# Mutational Analysis of a Nanobody Designed Against a Methyltransferase Type 11 Domain-Containing Protein

The target was a methyltransferase type 11 domain-containing protein.

Target sequence: MNTAASHALGYPYFPYYPVVLDILRSRLAGRVLDAPCNRGWLGDMVRPATGRDVELDGIGPAGLPASANGYRRLTVHDLETPLPAAVPYDAVVCSEAIHLASNPGLLVRGFHDALRPGGTLVLTTPNAGRVRVRLRALLRGVHVDPWSAAARTEGALFPLGFAQLHQLLAHHGFHDITLHSVAETRQGRWLDHLLAWPARRYCRARLKHAQDEDSRHFWRQAGSEPSAHGNWLVVSARRPGER

Starting nanobody, numbered sequentially along the chain: QVQLQESGGGLVAAGGSLRLSCAASGNISGIHNMGWYRQAPGKERELVASILRSGDSVYADSVKGRFTISRDNAKNTVYLAMASLKPEDTAVYYCAARRSDDPNVISNRPEDYNYWGQGTQVTVSS

A model of the two together, with the target as the first chain:
Amino acid sequence: MNTAASHALGYPYFPYYPVVLDILRSRLAGRVLDAPCNRGWLGDMVRPATGRDVELDGIGPAGLPASANGYRRLTVHDLETPLPAAVPYDAVVCSEAIHLASNPGLLVRGFHDALRPGGTLVLTTPNAGRVRVRLRALLRGVHVDPWSAAARTEGALFPLGFAQLHQLLAHHGFHDITLHSVAETRQGRWLDHLLAWPARRYCRARLKHAQDEDSRHFWRQAGSEPSAHGNWLVVSARRPGER
Amino acid sequence: QVQLQESGGGLVAAGGSLRLSCAASGNISGIHNMGWYRQAPGKERELVASILRSGDSVYADSVKGRFTISRDNAKNTVYLAMASLKPEDTAVYYCAARRSDDPNVISNRPEDYNYWGQGTQVTVSS
């Protein structure tokens, strides 16, 4: 998926689209929940990208996307309330919403319960752990101007870096929490790399002293390029299988 | 038992407008999702638009921006306002209703709809 292909389908392009689609392809997801379904980009892109006839359901608040394309069913539901009772999905996709939830733990628990054992959750969110965002917050004391146009429409209630997102997912029973790289057109801000170096060195030192594989997996990713510099966090996590 | 009665079809020139109506009668208490499907000769039925009692609605990409679905819950009637009609819109239009336990679910699969009208022909001449 690229910019031209996305625009031909009527969607603004986001670099996380191919990453989400590749995760769904590699996990062989057959039944997928899109929560929230937003403008419905997944409905148009999932089958061409995976090569499978994915059974896709969408869920979201009143004012669902104008296009029904590619969704089997669309459910009007306030994501600030518990998700409807357990319908087992192979995967749940939650793009660009977790940071806007007033109770992100409720949402993550709902995703856990909506997945089959061994199912995969895929999340995307703006990266509040990016070095420039952290510096701005350090110097200003806030992540975003609450009265700005951006804050009124898409301001984060819970700005999330990888460490916070990992802790949230792990607390609710997910494992194999993996941060994925997103290919972005912008390269090389030498100042950004210099400013991120102390945090990345700290993470490297913690990795050296890690005593189990879960801790090593975390520290390797917390100090990674996507964590320090990526514009989006794209994270996959798995609900444990039954014994 | 639910009966669906369509009206409003006919012949119209390209660029013209039509308004279809579908009145539902009978045991409608569990009917929350109603919509319009169309079938051109030699093709499968395809979704045109679907609507909940709440007014939440979805459209096929081919009609988005040109067609508007609406609903009068007091009359149990669903309307499809069709504007900027093209020859490709020529088809038999069917009203469909789905009985379900959840009033907030729109199904986009024709096999999920329990009740169908007889169909009304829409022909768009070039």
């Amino acid at each position: 998926m690229n910019t031209a292909a996305s625009h031909a389908l009527g969607y603004p392009y986001f670099p996380y689209y191919p990453v989400v689609l590749d995760i769904l392809r590699s996990r062989l997801a057959g039944r997928v929940l899109d929560a929230p379904c937003n403008r419905g980009w997944l409905g148009d892109m999932v089958r061409p990208a995976t090569g499978r006839d994915v059974e896709l359901d969408g869920i979201g608040p009143a004012g669902l996307p104008a296009s029904a394309n590619g969704y089997r069913r669309l459910t009007v539901h306030d994501l600030e309330t518990p998700l409807p009772a357990a319908v087992p999905y192979d995967a749940v996709v939650c793009s660009e919403a977790i940071h806007l939830a007033s109770n992100p733990g409720l949402l993550v628990r709902g995703f856990h319960d909506a997945l089959r054992p061994g199912g995969t959750l895929v999340l995307t969110t703006p990266n509040a752990g990016r070095v420039r965002v952290r510096l701005r917050a350090l110097l200003r004391g806030v992540h975003v101007d609450p009265w700005s146009a951006a804050a009124r429409t898409e301001g984060a209630l819970f700005p999330l870096g990888f460490a916070q997102l990992h802790q949230l997912l792990a607390h609710h029973g997910f494992h194999d929490i993996t941060l994925h790289s997103v290919a972005e057109t912008r390269q090389g801000r030498w100042l950004d790399h210099l400013l991120a170096w102390p945090a990345r060195r700290y993470c490297r030192a913690r990795l050296k002293h890690a005593q189990d594989e879960d801790s090593r997996h975390f520290w390797r990713q917390a100090g990674s390029e996507p964590s320090a510099h990526g514009n989006w966090l794209v994270v996959s996590a798995r609900r444990p299988g039954e014994r | 038992q639910v009966q669906l009665q369509e009206s409003g079809g006919g012949l119209v020139a390209a660029g013209g407008s039509l308004r279809l109506s579908c009145a539902a009668s009978g045991n409608i208490s569990g009917i929350h999702n109603m919509g319009w499907y169309r079938q051109a000769p030699g093709k499968e039925r395809e979704l045109v638009a679907s609507i909940l009692r709440s007014g939440d609605s979805v459209y096929a990409d081919s009609v988005k921006g040109r067609f508007t679905i609406s609903r009068d819950n007091a009359k149990n009637t669903v309307y499809l306002a069709m504007a900027s009609l093209k020859p490709e819109d020529t088809a038999v239009y069917y009203c469909a209703a789905r009985r379900s336990d959840d009033p907030n679910v729109i199904s986009n699969r024709p096999e999920d709809y329990n009740y169908w009208g007889q169909g009304t022909q829409v022909t768009v001449s070039s």

All structures and changes in binding described here came from a computational model that judged predicted interfaces, and none was measured.

## CDR2 and the target loop around Gly63

The first candidate carried D56L, in CDR2 of the nanobody. In the starting design, which served as the parent, Asp56 rested against Ala62 and Val76 of the target and formed a hydrogen bond to the backbone of Gly63. The candidate was predicted to bind far more weakly and was discarded. The model could not place it on the target with confidence, so no new contacts could be assigned. Leucine might have seemed a good match for alanine and valine, but it cannot form side-chain hydrogen bonds, and the position may have needed a small polar residue beside the loop backbone.

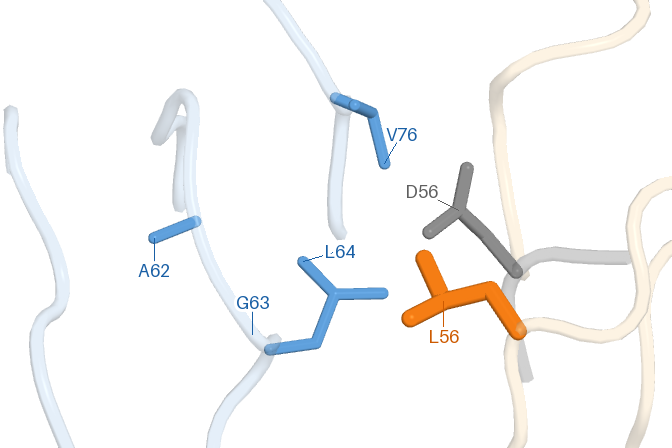
D56L is shown near target residues Ala62, Gly63, Leu64 and Val76, with the old side chain in gray, the new one in orange and the target's residues in blue. The close-ups each come from a single predicted structure, whose polar contacts are dashed; the discussion ignores those that don't recur across predictions.

## CDR3 and the target segment from Arg72 to Thr75

The mutation D112E lengthened an acidic side chain in CDR3, where Asp112 had formed a salt bridge with the target's Arg73. Predicted affinity was essentially unchanged, and the starting design remained the parent. Glu112 paired with Arg72 as well as Arg73, while the nanobody's Leu52 came into contact with target Val76. The extra methylene group evidently extended the reach of the carboxylate, but the added contacts brought no net benefit in this background.

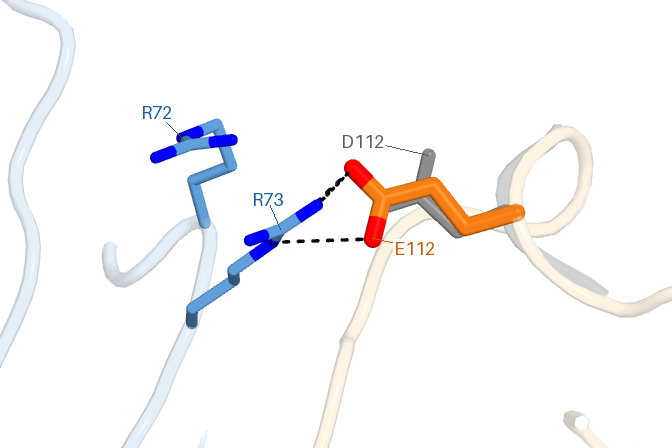
D112E is shown with target residues Arg72 and Arg73.

Elsewhere in CDR3, V105T replaced a valine that lay against Arg73 and Thr75 on a strand of the target. The modelled interaction became stronger, and this candidate became the parent. Thr105 kept the contact with Arg73 and formed a hydrogen bond to Thr75. Threonine has nearly the size and branched shape of valine, with a hydroxyl in place of one methyl group. It probably fitted the same space while offering a polar partner to the threonine opposite.

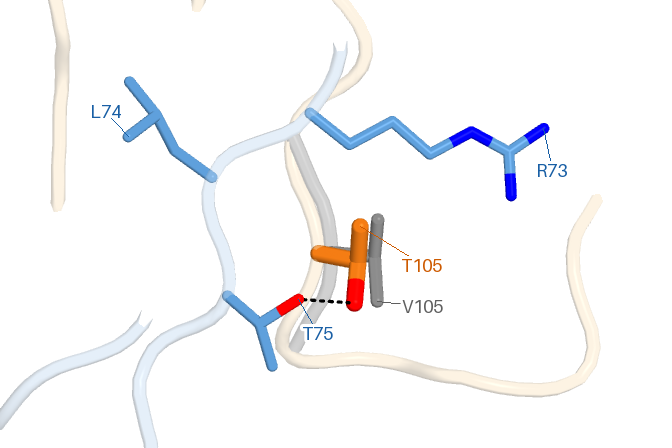
V105T is shown beside target residues Arg73, Leu74 and Thr75.

## The CDR2 and CDR3 contacts around Leu74 and Val76

The next candidate introduced V58W into CDR2, where the valine had touched Ala68 and Leu74 of the target. The calculation disfavored it, and Val58 was retained. Trp58 preserved those contacts and also reached Val76, and the nanobody's Thr105 settled against target Thr75. However, the hydrogen bond from the nanobody's Asp56 to the Gly63 backbone disappeared. The large indole ring may have displaced CDR2 enough to outweigh the additional nonpolar contact.

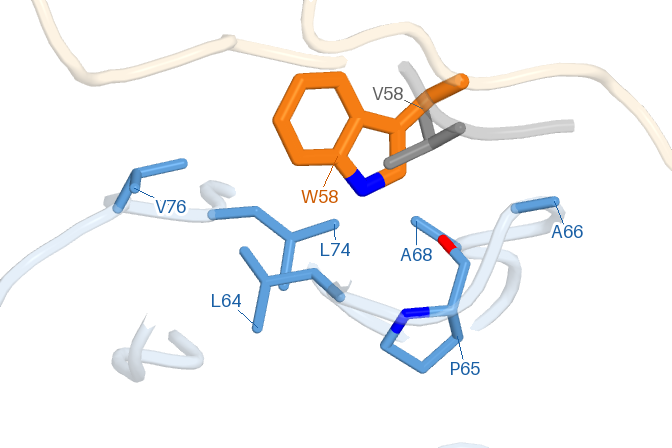
V58W is shown among target residues Leu64, Pro65, Ala66, Ala68, Leu74 and Val76.

T105I altered the CDR3 threonine that leaned on target Arg73 and was hydrogen-bonded to Thr75. Predicted affinity decreased sharply, and the parent kept its threonine. No reliable binding arrangement emerged for this candidate. Isoleucine removed the hydroxyl, but valine had also lacked one and had still supported a modelled complex. The additional carbon was therefore a likely part of the problem, suggesting that there was little spare room against the strand.

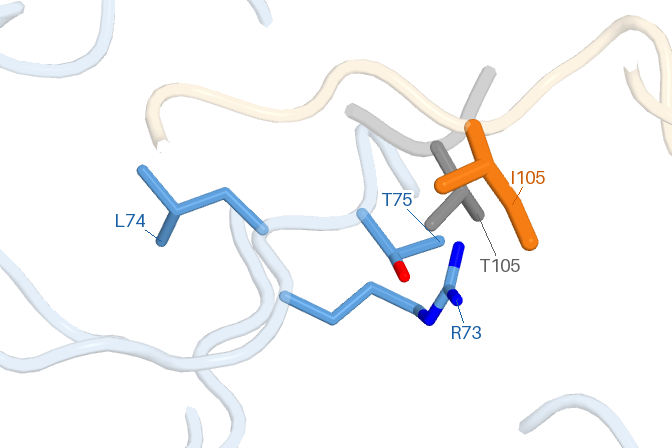
T105I is shown with target residues Arg73, Leu74 and Thr75.

At the adjacent position, N104T replaced an asparagine that touched the target's Val76 and was joined to it by a hydrogen bond between their backbones. This candidate was inferior by the score and was set aside. Thr104 maintained both interactions and added a hydrogen bond from its side chain to the Val76 backbone, so the contacts did not explain the decline. One possibility was that branching so close to the main chain suited the local shape of CDR3 less well.

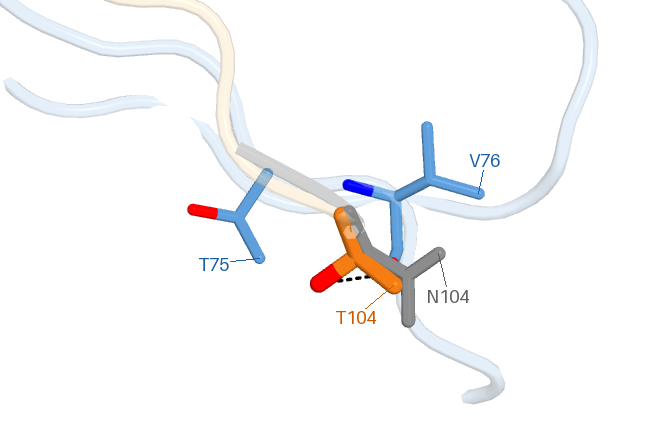
N104T is shown next to target residues Thr75 and Val76.

## The margins of the interface

In CDR2, S57V changed a serine that only grazed Pro65 of the target. The candidate was predicted to bind more weakly, so the serine stayed. Val57 was just as marginally in contact with Pro65, and the interface offered no clear reason for the result. A nonpolar side chain with almost nothing to bury itself against may simply have been a poor exchange for a small polar one.

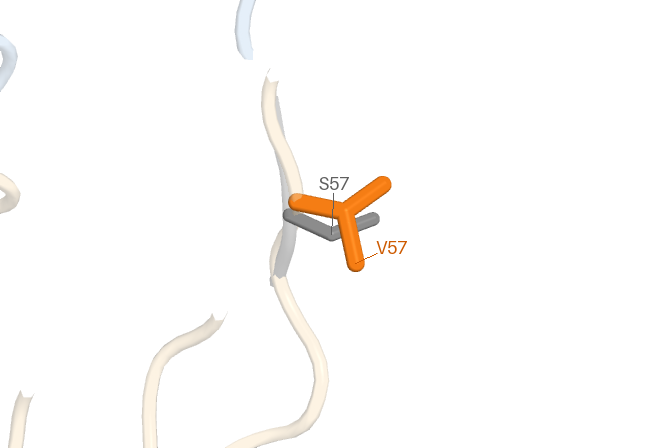
S57V is shown alone, since no target residue lies close enough to be drawn.

S107E placed an acid in CDR3, at a serine that made only glancing contact with the target's Arg72 and Arg73. The calculation showed no real preference between candidate and parent, and the mutation was not carried forward. Glu107 lay against Arg73 and formed a salt bridge with it, but the nanobody's Asp112 lost its own bridge to that residue. The two acids appeared to compete for the same arginine, so that one interaction merely replaced another.

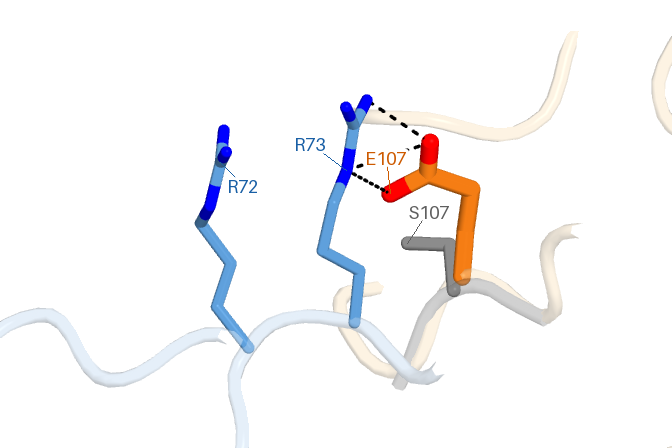
S107E is shown with target residues Arg72 and Arg73.

The CDR2 mutation Y59K removed a tyrosine whose backbone was hydrogen-bonded to that of target Ala68. The modelled interaction was about as strong as before, and the parent was kept. Lys59 only brushed Ala66, Ser67 and Ala68. Nearby, the nanobody's Val58 gained a contact with target Leu64, while Asp56 lost its hydrogen bond to Gly63. Since the tyrosine had bonded through its main chain, its ring probably contributed little, and CDR2 seemed able to rearrange modestly without penalty.

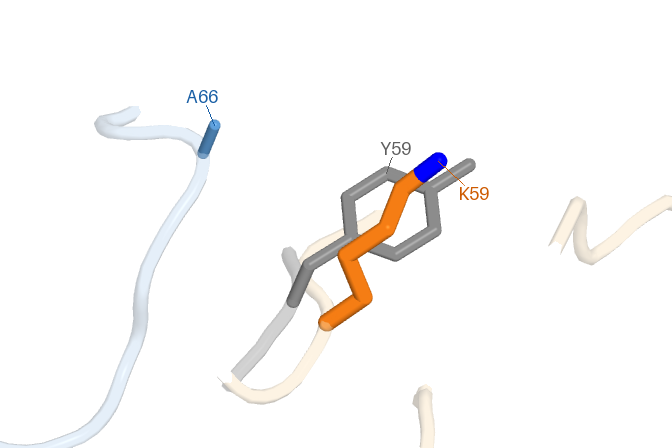
Y59K is shown near target residue Ala66.

With S107G, the serine at the fringe of target Arg72 and Arg73 lost its side chain altogether. Predicted affinity decreased, and the candidate was dropped. Gly107 remained in the same faint contact with the arginines, which left the change unexplained by any lost interaction. Because serine and glutamate had performed alike here, the likelier cause was the flexibility of glycine. It sat between Ile106 and Asn108, nanobody residues whose backbones bonded to the target, and may have loosened that stretch.

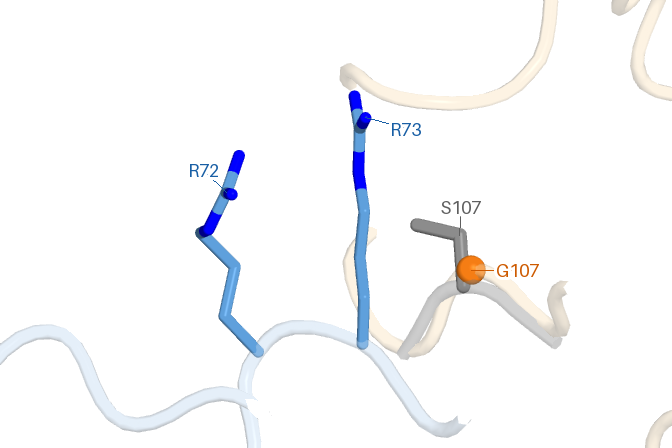
S107G is shown beside target residues Arg72 and Arg73.

## The arginine pair and the patch formed by Ala68, Tyr71 and Leu74

D112M substituted an uncharged, flexible side chain for the CDR3 aspartate that formed a salt bridge with target Arg73. The calculation strongly disfavored this candidate, and it was not retained. Its position on the target could not be modelled reliably. Methionine has roughly the reach of glutamate, which had been tolerated, so the missing negative charge was a more plausible cause than length. Without it, the nanobody lost a counter-charge to the target's neighboring arginines.

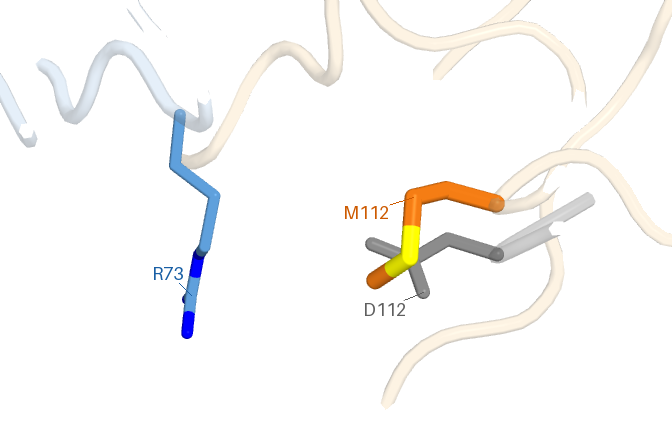
D112M is shown with target residue Arg73.

N108L replaced a CDR3 asparagine whose side chain was hydrogen-bonded to the backbones of target Ala68 and Tyr71, and whose main chain paired with that of Arg72. The candidate was predicted to bind more tightly and became the parent, now carrying V105T+N108L. Leu108 preserved the main-chain bond to Arg72 and nestled against Ala68, Tyr71 and Leu74. In CDR2, the hydrogen bonds from Asp56 to target Gly63 and from Tyr59 to target Ala68 were lost.

Covering this nonpolar patch was apparently worth more than the polar interactions given up, perhaps because such groups can bond to water nearly as well as to a partner protein. The result also suggested that the bond to Gly63 was dispensable, and that its loss alone was unlikely to account for the outcomes of D56L and V58W.

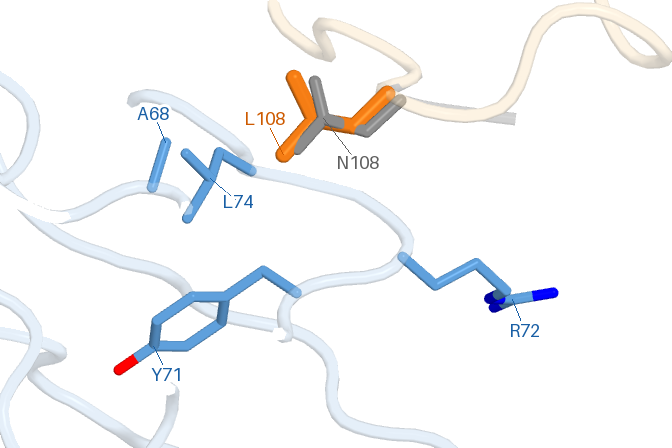
N108L is shown among target residues Ala68, Tyr71, Arg72 and Leu74.

D112E was then introduced into this parent, in which Asp112 still paired with target Arg73. Predicted affinity increased, and the candidate, V105T+N108L+D112E, took over as the parent. Glu112 formed salt bridges with Arg72 and Arg73, just as it had in the starting background, where the mutation had been neutral. These contacts therefore could not explain the different outcomes. Thr105 and Leu108 may have seated CDR3 so that the longer side chain was used to better effect, although neither was tested separately with it.

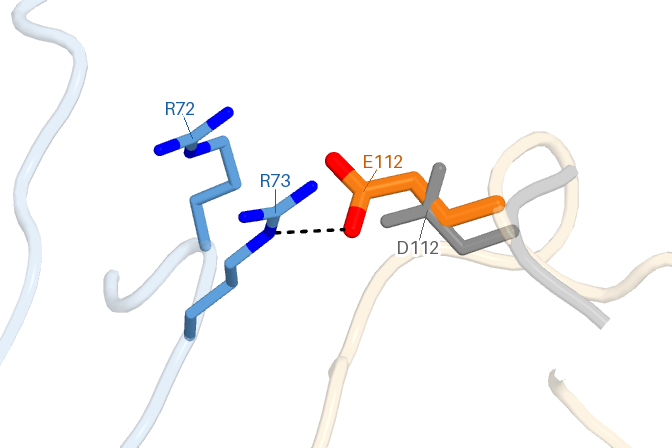
D112E is shown facing target residues Arg72 and Arg73.

The mutation L108M exchanged one nonpolar residue for another at the position that covered target Ala68, Tyr71 and Leu74 and bonded through its backbone to Arg72. The candidate was level with the parent by the score, and leucine was kept. Met108 reproduced all of these interactions and also rested against Arg72. The patch thus seemed to call for a medium-sized hydrophobic side chain without being strict about its shape.

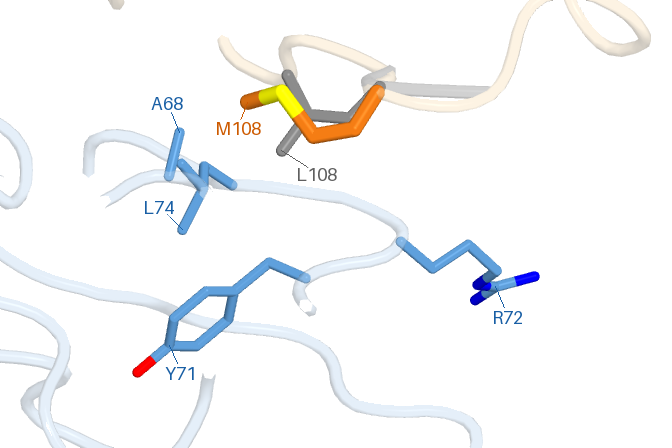
L108M is shown with target residues Ala68, Tyr71, Arg72 and Leu74.

## The CDR3 side chains facing Thr75, Arg73 and Arg72

In the current parent, Thr105 lay against the target's Arg73 and Thr75 and was hydrogen-bonded to the latter. The next candidate changed it through T105L. The modelled interaction became much weaker, and the threonine was retained. Leu105 touched Arg73 but had lost both the contact and the hydrogen bond with Thr75. Taken together, the variants suggested that this site first required a small residue, as valine was tolerated while isoleucine and leucine were not, and then rewarded a hydroxyl.

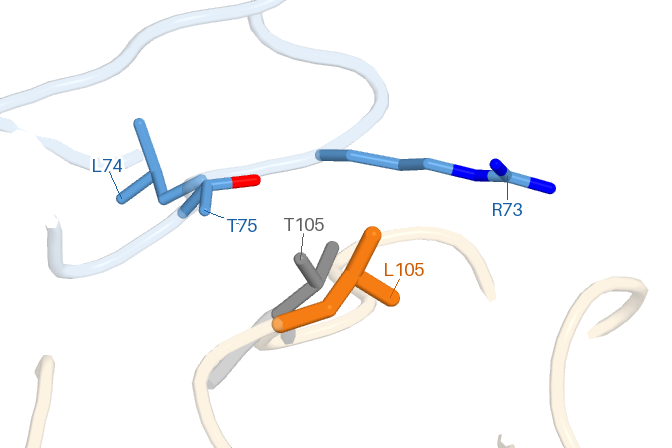
T105L is shown beside target residues Arg73, Leu74 and Thr75.

R109K altered a CDR3 arginine that rested on target Arg72 and lay near the positively charged Arg47. Predicted affinity scarcely moved, and the parent stood. Lys109 made the same contact with Arg72 and remained close to Arg47, while Asp61 in the nanobody framework approached the similarly charged Asp44 of the target. The guanidinium group was evidently not essential. Because lysine preserved the positive charge, this candidate could not show whether relieving the possible repulsion would help.

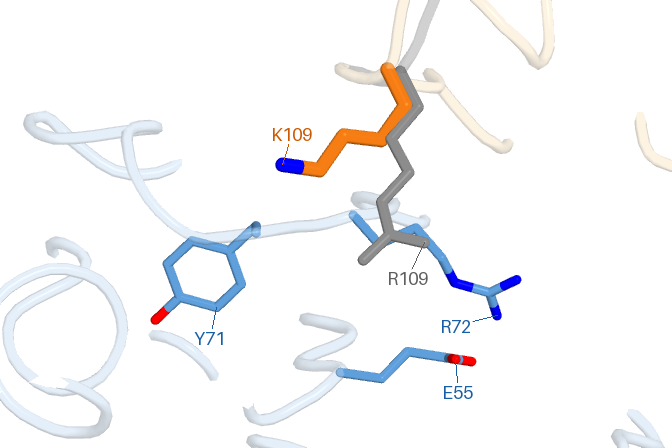
R109K is shown with target residues Glu55, Tyr71 and Arg72.

E112F put an aromatic ring in place of the CDR3 glutamate that bridged the target's Arg72 and Arg73. The candidate was far inferior by the score and was discarded. Phe112 lay against Arg72, but the salt bridges were gone, and the nanobody's Leu108 lost contact with target Ala68. Although aromatic rings can interact favorably with arginine, that did not appear to replace charge pairing here. As with methionine, the outcome pointed to a need for an acid at this position.

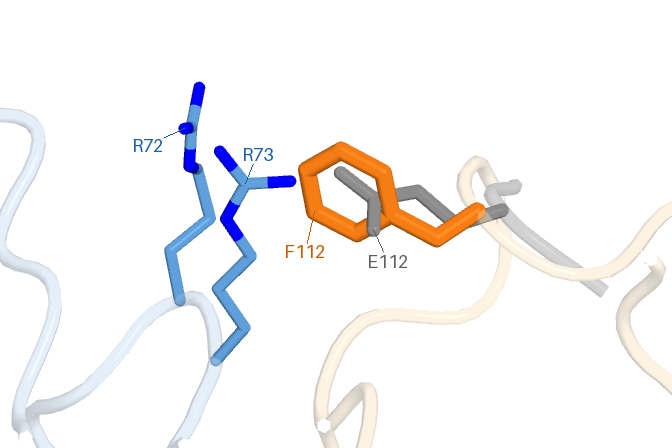
E112F is shown with target residues Arg72 and Arg73.

## What the target favored in a binder

The best design overall carried V105T+N108L+D112E, all in CDR3. It was predicted to bind far more tightly than the starting nanobody, and its interface was modelled with confidence.

Final sequence: QVQLQESGGGLVAAGGSLRLSCAASGNISGIHNMGWYRQAPGKERELVASILRSGDSVYADSVKGRFTISRDNAKNTVYLAMASLKPEDTAVYYCAARRSDDPNTISLRPEEYNYWGQGTQVTVSS

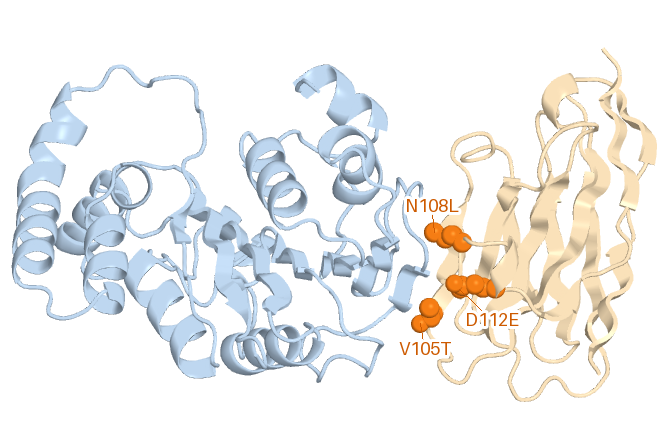
The whole final complex is shown with the target in pale blue, the nanobody in pale orange and the side chains that differ from the start as orange spheres.

The modelled interface was carried mainly by CDR3, which ran along the target from Arg72 to Val76. The backbones of nanobody residues 104, 106 and 108 were hydrogen-bonded to those of target Val76, Leu74 and Arg72, respectively. On this foundation, the predictions favored a small, hydroxyl-bearing threonine at 105 to meet Thr75, and leucine or methionine at 108 to cover Ala68, Tyr71 and Leu74. They also favored an acid at 112 to pair with the arginines, with glutamate preferred once the other two mutations were present.

In CDR2, the predictions favored keeping Asp56 against target Ala62 and Val76, a serine at 57 and a compact valine at 58. Lysine was tolerated at 59 and 109, and glutamate at 107, but none offered a computed advantage.

The calculation most strongly disfavored larger hydrophobic residues at 105, uncharged replacements at 112 and leucine at 56. It also argued against tryptophan at 58, glycine at 107, threonine at 104 and valine at 57. Additional contacts were not enough in themselves, and the predictions favored side chains that matched the size, polarity and charge of the target surface directly opposite them.